# A nanobody against a Hibiscus leucine-rich repeat protein

The target is the leucine-rich repeat-containing N-terminal plant-type domain-containing protein of *Hibiscus trionum*.

Target sequence: MQLSAFLFLSTMAVCMENNDDPLFQLNDDVLGLIAFKSRIKDPFSYLDSWDEDDSSSCSWRFVRCNPFNGRVLEISLNGLGLSGKIGKGLQKLKYLKVLSLVHNDFNGSIDKLGSVRTYI

Starting nanobody (VHH), numbered sequentially along the chain: QVQLQESGGGLVQPGGSLRLSCAASGDIFRFLTPGWYRQAPGHQRELVAVKFGKKSSIYTESVKGRFTISRDNARKMVYLQMNSLKPEDTAVYYCNAAWGGFDVGDPDALSYWGQGTQVTVSS

Computed backbone of the complex, before any changes:
């Protein structure tokens, strides 16, 4: 998937390009989650709220952020009828602590995510 | 810490419209997931609408097509536009801001609540 329009919109928001700005870091989480979503089959449209045009993923369904820095802390996609491959993009979620994907039909192996607690 | 305060409730005729507003305080509001719930006498509190991200919302079936949730992060406001009101919509309406989008419709999930605003639809 090409994210050119999203990157262009991020560039057009020039006053928010401070690299230490939590909003800038939230854009990296958005890109990571969109890449992850791109490998998933979602027949019931549970992930429709995950939109690459959003500046933050913190109000997306199934996502929880640290309320003080706005970074993704937890993702819980349990029992949603999802299938496909796990992995791409999750490495961009620098603050992710918990990933729960139980009771779905994912295939393949999961890439290593460092100290993330993962339940499949 | 977030505090939520609703306004805009009142008495309206069937077919009428109301716009509920919810003013939020606290810097972390922008990282929370806002929603509206309602409770009629003798019933349990039920989900009305949740705003997910910029473009996505969910609604309980009975209000779909009639109600619209919206959010203004700069002003820390959540709105519920209520059109084509019916007597069945009579309830106390509560603003909610949830930590995460996990337990949609669960009133016991970690979240912040307003004190409620009464909406009464009568002929």
């Amino acid at each position: 998937m090409q994210l050119s329009a999203f990157l262009f919109l991020s560039t057009m928001a020039v006053c928010m390009e401070n690299n230490d700005d939590p909003l800038f870091q939230l854009n990296d989480d958005v890109l990571g989650l969109i890449a992850f979503k791109s490998r998933i089959k979602d027949p019931f449209s549970y992930l429709d709220s995950w939109d690459e045009d959003d500046s933050s993923s913190c109000s997306w369904r199934f996502v929880r952020c640290n309320p003080f820095n706005g970074r993704v802390l937890e993702i819980s996609l349990n029992g949603l009828g999802l299938s496909g491959k796990i992995g791409k993009g999750l490495q961009k979620l620098k603050y992710l602590k918990v990933l729960s994907l139980v009771h779905n039909d994912f295939n393949g192996s999961i890439d290593k995510l460092g100290s993330v607690r993962t339940y499949i | 810490q977030v505090q939520l305060q609703e306004s805009g409730g009142g008495l309206v005729q069937p077919g009428g419209s109301l716009r509920l507003s919810c003013a939020a305080s606290g810097d972390i509001f922008r990282f929370l997931t806002p929603g509206w719930y309602r409770q009629a006498p003798g019933h349990q509190r039920e989900l009305v609408a949740v705003k997910f991200g910029k473009k996505s919302s969910i609604y309980t079936e009975s209000v779909k097509g009639r109600f619209t949730i919206s959010r203004d992060n700069a002003r820390k406001m959540v709105y519920l536009q209520m059109n084509s009101l019916k007597p069945e919509d009579t309830a106390v309406y509560y603003c909610n801001a949830a930590w995460g989008g996990f337990d949609v419709g669960d009133p016991d999930a970690l979240s912040y609540w307003g004190q409620g605003t009464q909406v009464t639809v009568s002929s």

Every structure and binding effect described here is computed, not measured.

## CDR1 and CDR2 against the target's loops

The first variant, I28D, is predicted to bind much worse than the starting design. In CDR1, I28 rests against target P67, whereas aspartate finds no steady contact. A proline ring offers a nonpolar surface, which probably suits isoleucine better than a charged group that prefers water. The starting design remains the incumbent, the best design so far, on which each variant is built.

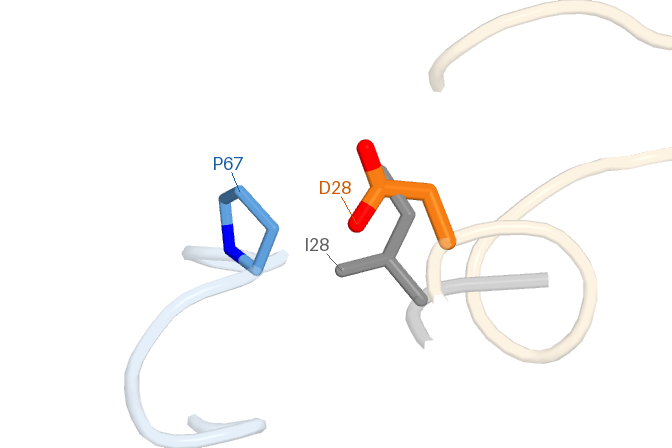
I28D beside target P67, with the old side chain in gray, the new one in orange and the target in blue. In every panel, a dashed line is a polar contact in that particular model; the text counts only contacts that most of the models share.

F52R/S56E, in CDR2, brings a large predicted loss. F52 lies against target S49 and R61, and arginine in its place puts a positive charge beside that of R61. The binder's E56 adds a hydrogen bond to target S49, but the pose shifts and binder G53 loses its backbone-to-backbone bond with target S59. Charge repulsion is a plausible cause, although either edit could contribute.

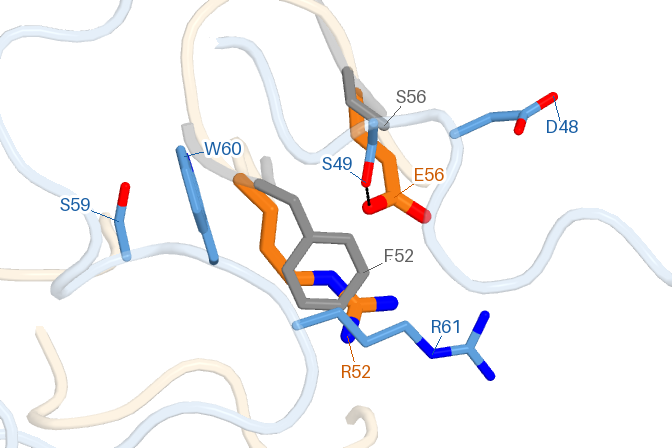
F52R/S56E with target S49, S59, W60 and R61.

With S56G, predicted binding is stronger. The serine sits against target S49, which glycine only grazes. Elsewhere, binder W99 settles against target C65, while F31 leaves target N69 and K55 loses its salt bridge to target D53. These contacts do not readily explain the gain, though glycine's flexibility may help CDR2 seat itself. This variant becomes the incumbent.

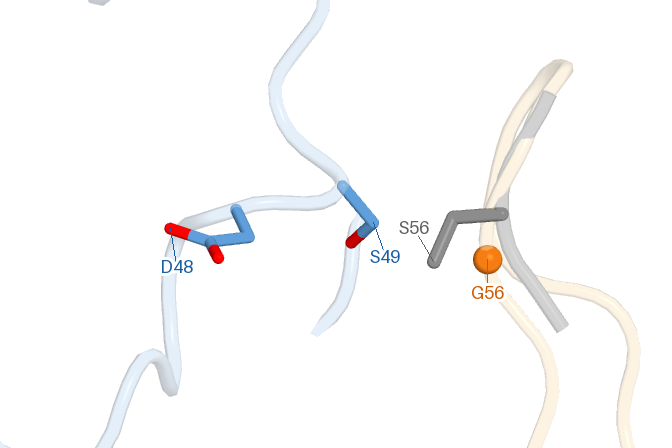
S56G beside target D48 and S49.

F52I is predicted to impair binding severely. The incumbent's F52 contacts target R61, but the variant cannot be placed reliably on the target, so its contacts are unknown. A flat aromatic ring can lie along an arginine side chain, an arrangement that branched isoleucine probably cannot reproduce.

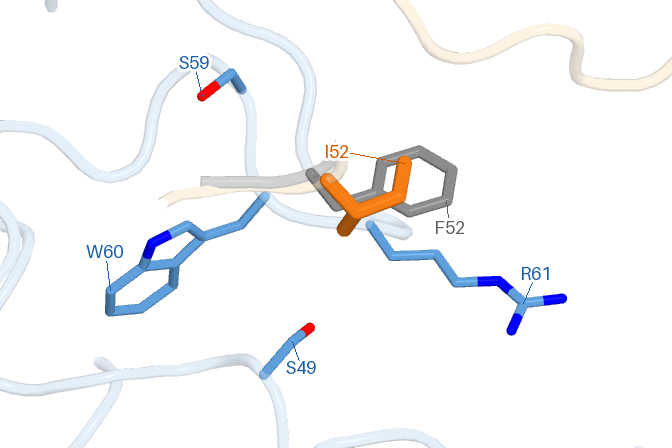
F52I, laid onto the earlier design's pose, with target S49, S59, W60 and R61.

## CDR3 and its neighbors around the target's V63–C65 strand

W99I/G101M is computed to be favorable. W99 spans target R64 through P67 and hydrogen-bonds to R64 and C65, while the smaller isoleucine simply rests against R64 and P67. At binder position 101, methionine keeps glycine's backbone bond to target F62 but loses the one to V63. Meanwhile, binder I58 and V104 reach target R61, and F31 regains target N69. The benefit may come from a better fit across the interface, and neither edit can take the credit alone. Both join S56G in the incumbent.

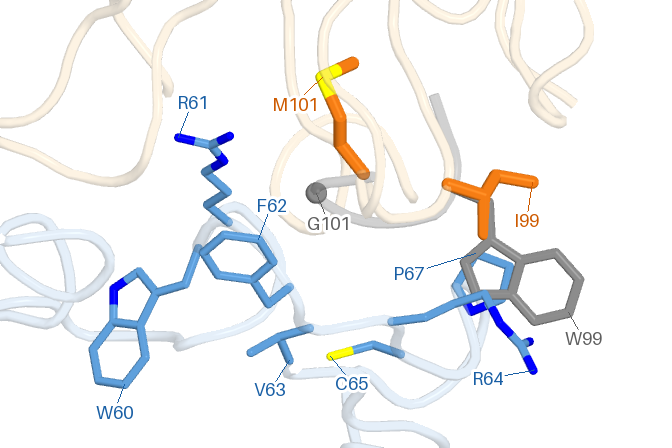
W99I/G101M with target W60 through C65 and P67.

Predicted binding is weaker with I58V/F102Y. Valine, shorter than isoleucine, scarcely reaches target R61, and binder V104 loses that contact too. In CDR3, tyrosine adds hydrogen bonds to target R64 and E74 but gives up phenylalanine's contact with V63. New hydrogen bonds must repay the cost of displacing water, and here they apparently do not offset the lost packing.

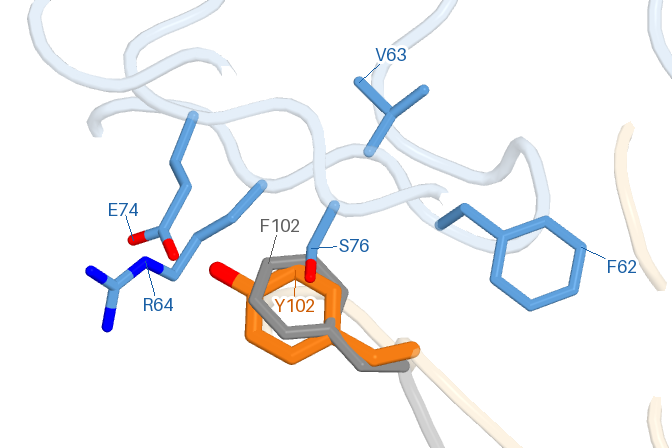
F102Y among target F62, V63, R64, E74 and S76.

G56Y/M101G gives a large predicted loss. Tyrosine reaches target D48 and S49, where glycine made little contact, and the backbone bond of binder residue 101 moves from target F62 to V63. Binder K55 regains its salt bridge to target D53, but K54 loses its bond to that residue's backbone and V104 leaves target R61. Both edits disturb positions changed in earlier gains, so their effects cannot be separated.

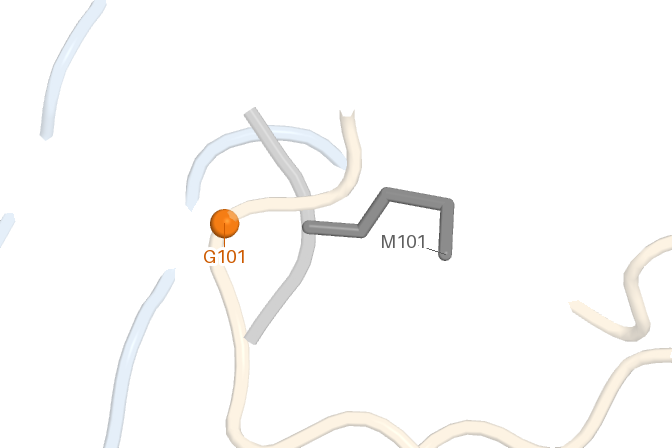
M101G, with no target residue near enough to be drawn.

T33S/I99Y is computed to be strongly unfavorable. In CDR1, serine trades threonine's packing against target S59 for a hydrogen bond to its backbone. Tyrosine keeps isoleucine's contact with target R64 and bonds to the C65 backbone, but leaves P67. The pose shifts, taking binder I28 off target F68 and binder F31 off target L26 and N69. This loosening of CDR1 may outweigh the added bonds.

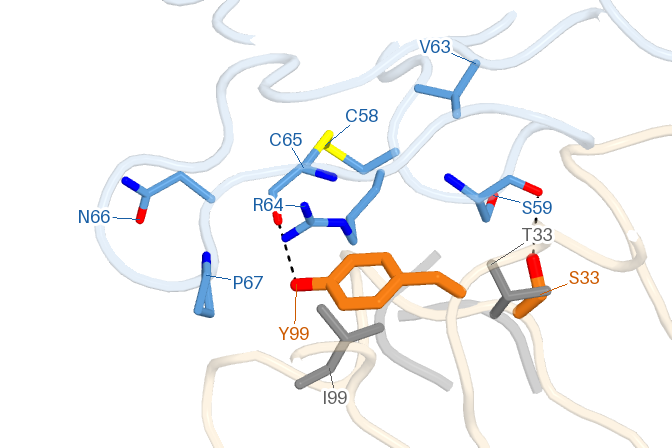
T33S/I99Y with target S59, R64, C65 and P67.

## The aromatic contacts and nearby loop positions

F31W is predicted to bind far worse. In CDR1, F31 nestles among target L26, C58, P67, N69 and G70, and tryptophan keeps all of these while adding F68. CDR3 also gains contacts, including a salt bridge from D103 to target R61, although binder I28 loses target F68 and V104 loses target R61. The contacts alone do not explain so large a loss, though the bigger ring may displace its neighbors.

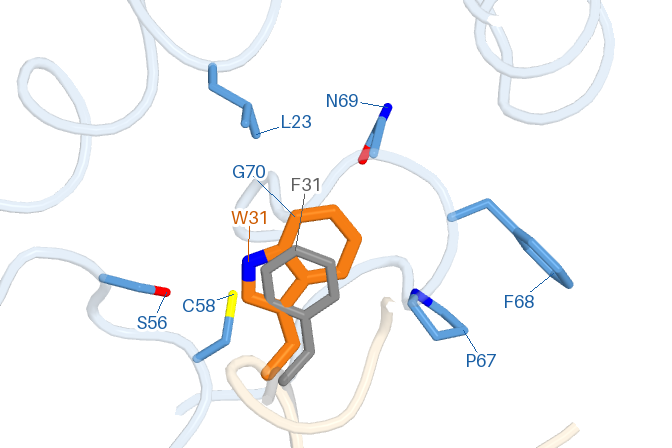
F31W with target C58, P67, F68, N69 and G70.

For K54H/F102N, predicted binding is much weaker. Histidine loses lysine's bond to the backbone of target D53, yet lies against D51, D53 and D54 and adds a hydrogen bond to D54. Asparagine only skims target F62 and V63, where F102 covers both along with R64, E74 and S76. Binder V104 also leaves target R61. Losing the ring's broad coverage is the likelier cause, though it is not isolated here.

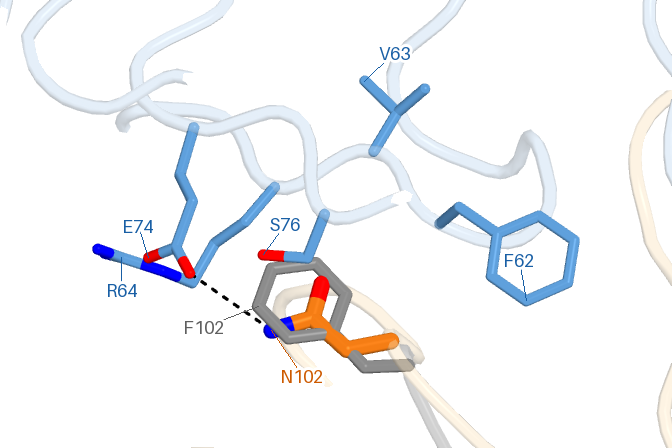
F102N with target F62, V63, R64, E74 and S76.

F52Y is predicted to impair binding. Tyrosine preserves the ring's contact with target R61 and adds W60. In CDR3, however, M101 loses its backbone bond to target F62 and V104 parts from target R61. Accommodating even an extra hydroxyl in CDR2 appears to carry a cost in another loop.

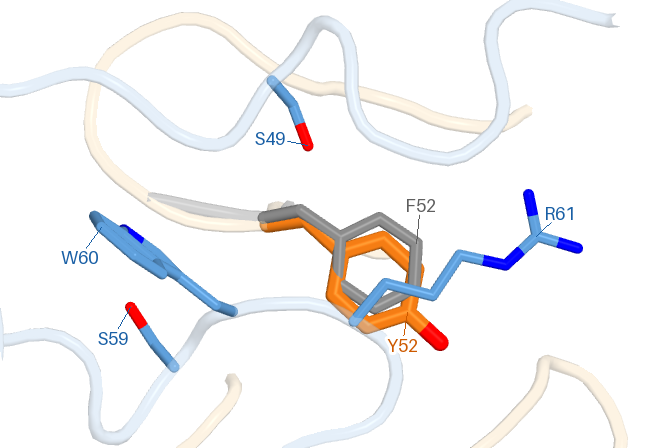
F52Y beside target S49, S59, W60 and R61.

G100V, in CDR3, produces a large predicted loss. Glycine only brushes target V63 and R64, and valine makes similarly faint contact with W60, F62 and V63. The neighbors change more: binder M101 gains target R64, while F102 loses both target V63 and R64. Glycine probably permits a loop shape that positions F102, so a residue can matter while making little contact itself.

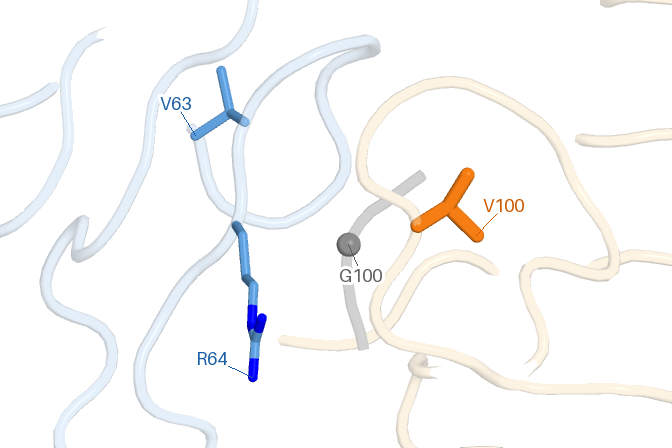
G100V near target V63 and R64.

F52Y/G100H is computed to be highly unfavorable. Tyrosine again adds target W60, and histidine, like glycine, makes only glancing contact. Binder D103 gains a salt bridge to target R64, but M101 loses its backbone bond and F102 comes off target F62 and V63. Since F52Y alone costs less, histidine seems to add a penalty, consistent with a need for glycine at position 100.

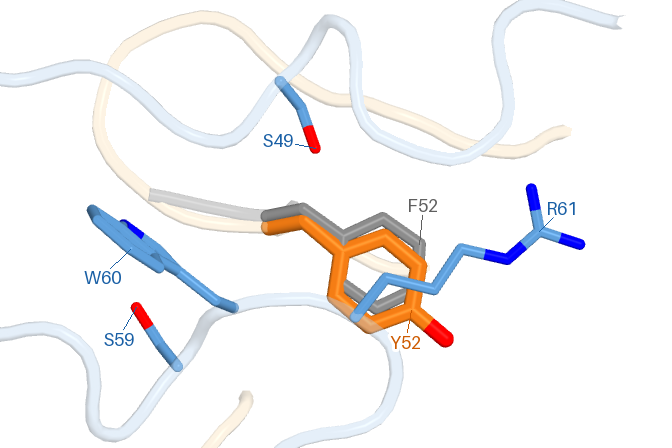
The F52Y edit of this pair, with target S49, S59, W60 and R61.

F31L/K54R is predicted to bind worse. Leucine retains target C58, P67 and G70 but lacks phenylalanine's reach to L26 and N69. Arginine forms a salt bridge with target D51 as binder K55 loses its own, so the bridge merely changes hands. The pose also shifts, separating binder I28 from target F68 and T33 from target S59. Thinner CDR1 packing may explain the result.

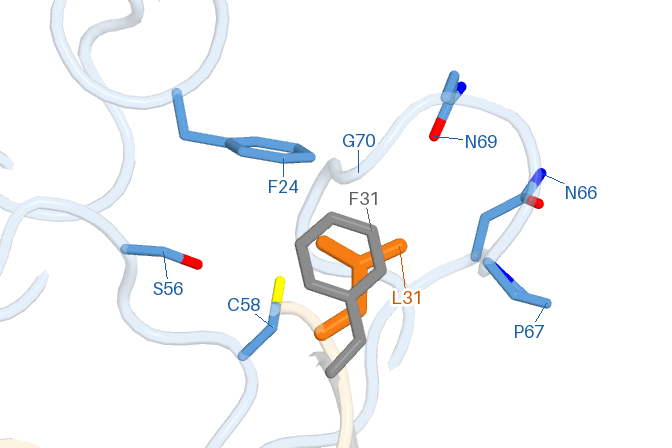
F31L with target C58, P67, N69 and G70.

With F31Y/F102W, the predicted loss is large. Tyrosine gives up target L26 and N69, while tryptophan leaves the whole patch that F102 covers and only grazes target R61. The backbone bond from binder M101 to target F62 also disappears. Aromatic character alone seems insufficient at one or both sites, where ring size and polarity probably matter too.

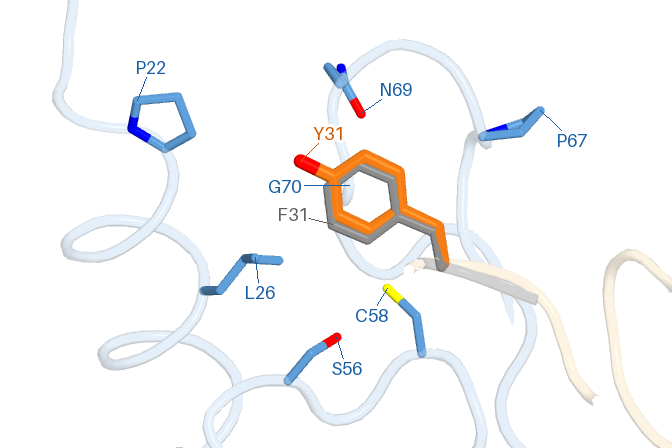
F31Y with target L26, C58, P67, N69 and G70.

## The surfaces around target S59 and P67

G53D is predicted to weaken binding greatly. In the incumbent, this CDR2 glycine hydrogen-bonds through its backbone to target S59. The variant has no dependable modelled placement. Such a close backbone approach may leave no room for a side chain, and the nearby acidic target D54 could further disfavor aspartate.

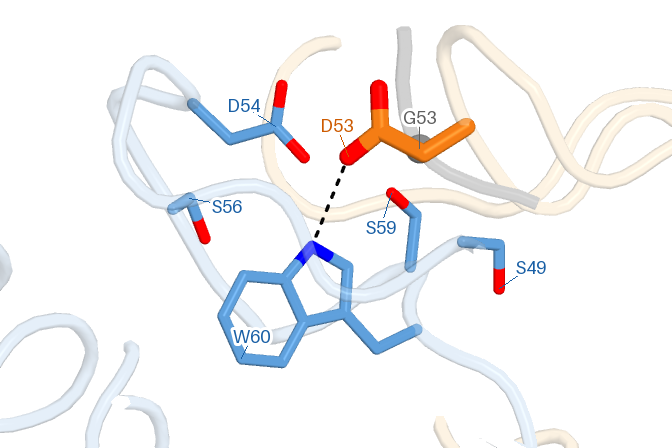
G53D with target D54, S56, S59 and W60.

I28W/I99L is computed to be very unfavorable. Binder I28 normally meets target P67 and F68, and I99 meets target R64 and P67, but the variant's position is too uncertain to assign contacts. Extra bulk at 28 or altered branching at 99 might spoil the fit around the proline, even though both replacements are hydrophobic.

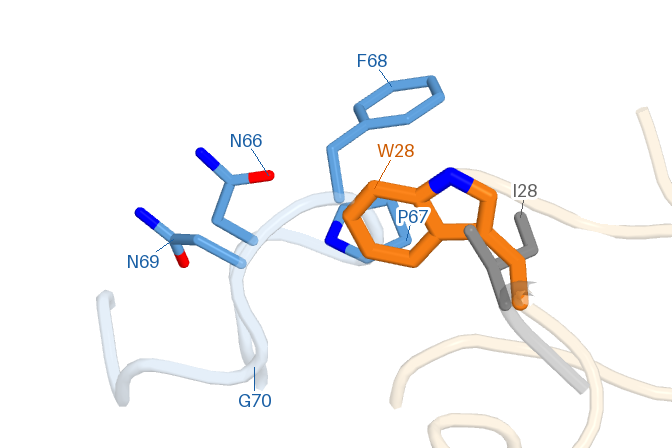
I28W, laid onto the earlier design's pose, with target N66 through G70.

Predicted binding is far weaker with G53A. No trustworthy bound arrangement emerges, so the fate of glycine's backbone bonds to target S59 is unknown. Alanine adds only an uncharged methyl group, which suggests that limited space or a backbone shape suited to glycine underlies the losses with both alanine and aspartate.

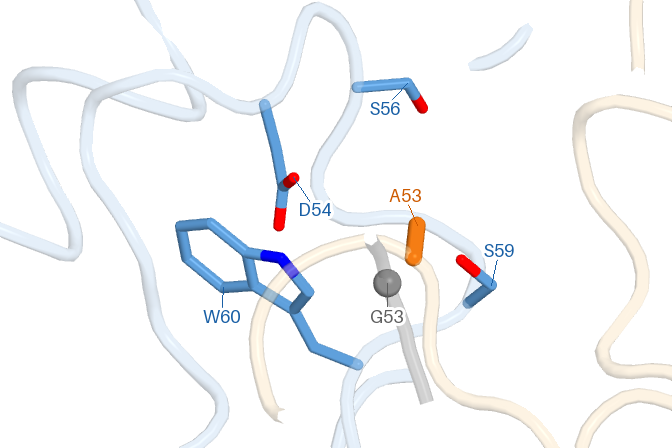
G53A, laid onto the earlier design's pose, with target D54, S56, S59 and W60.

## The interface as a whole

The best design carries S56G/W99I/G101M and is predicted to bind far better than the starting nanobody.

Its sequence: QVQLQESGGGLVQPGGSLRLSCAASGDIFRFLTPGWYRQAPGHQRELVAVKFGKKGSIYTESVKGRFTISRDNARKMVYLQMNSLKPEDTAVYYCNAAIGMFDVGDPDALSYWGQGTQVTVSS

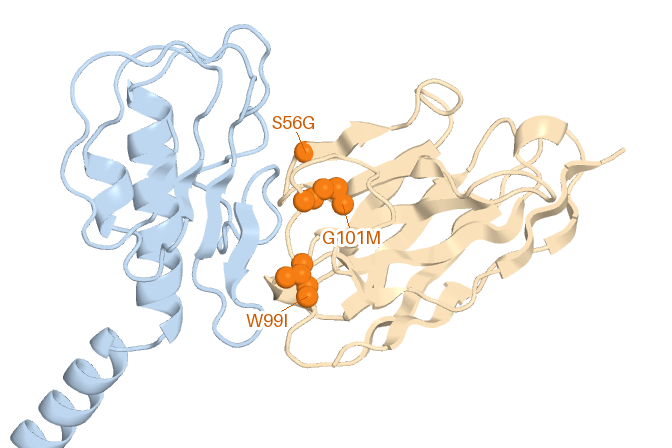
The final complex, with the target in pale blue, the binder in pale orange and the side chains that differ from the start as orange spheres.

The predictions favor a binder with closely fitted nonpolar side chains, led by three phenylalanines: F31 among target L26, C58, P67, N69 and G70; F52 against target R61; and F102 across target F62–R64, E74 and S76. Binder I28 and I99 flank target P67, while I58 and V104 add packing around target R61. The evidence for I99 and M101 supports them as a pair.

The favored polar contacts rely largely on the binder's backbone, from G53 to target S59, K54 to target D54 and M101 to target F62, alongside a salt bridge from K55 to target D51. Glycine is preferred at binder positions 53, 56 and 100, probably for the room and loop shapes it allows.

The predictions argue against adding side chains at those glycines, placing a negative charge against target P67 or a positive one beside target R61, and replacing the phenylalanines, even with other aromatics. They favor preserving the fit of all three loops over gaining a local hydrogen bond or salt bridge at the expense of packing elsewhere.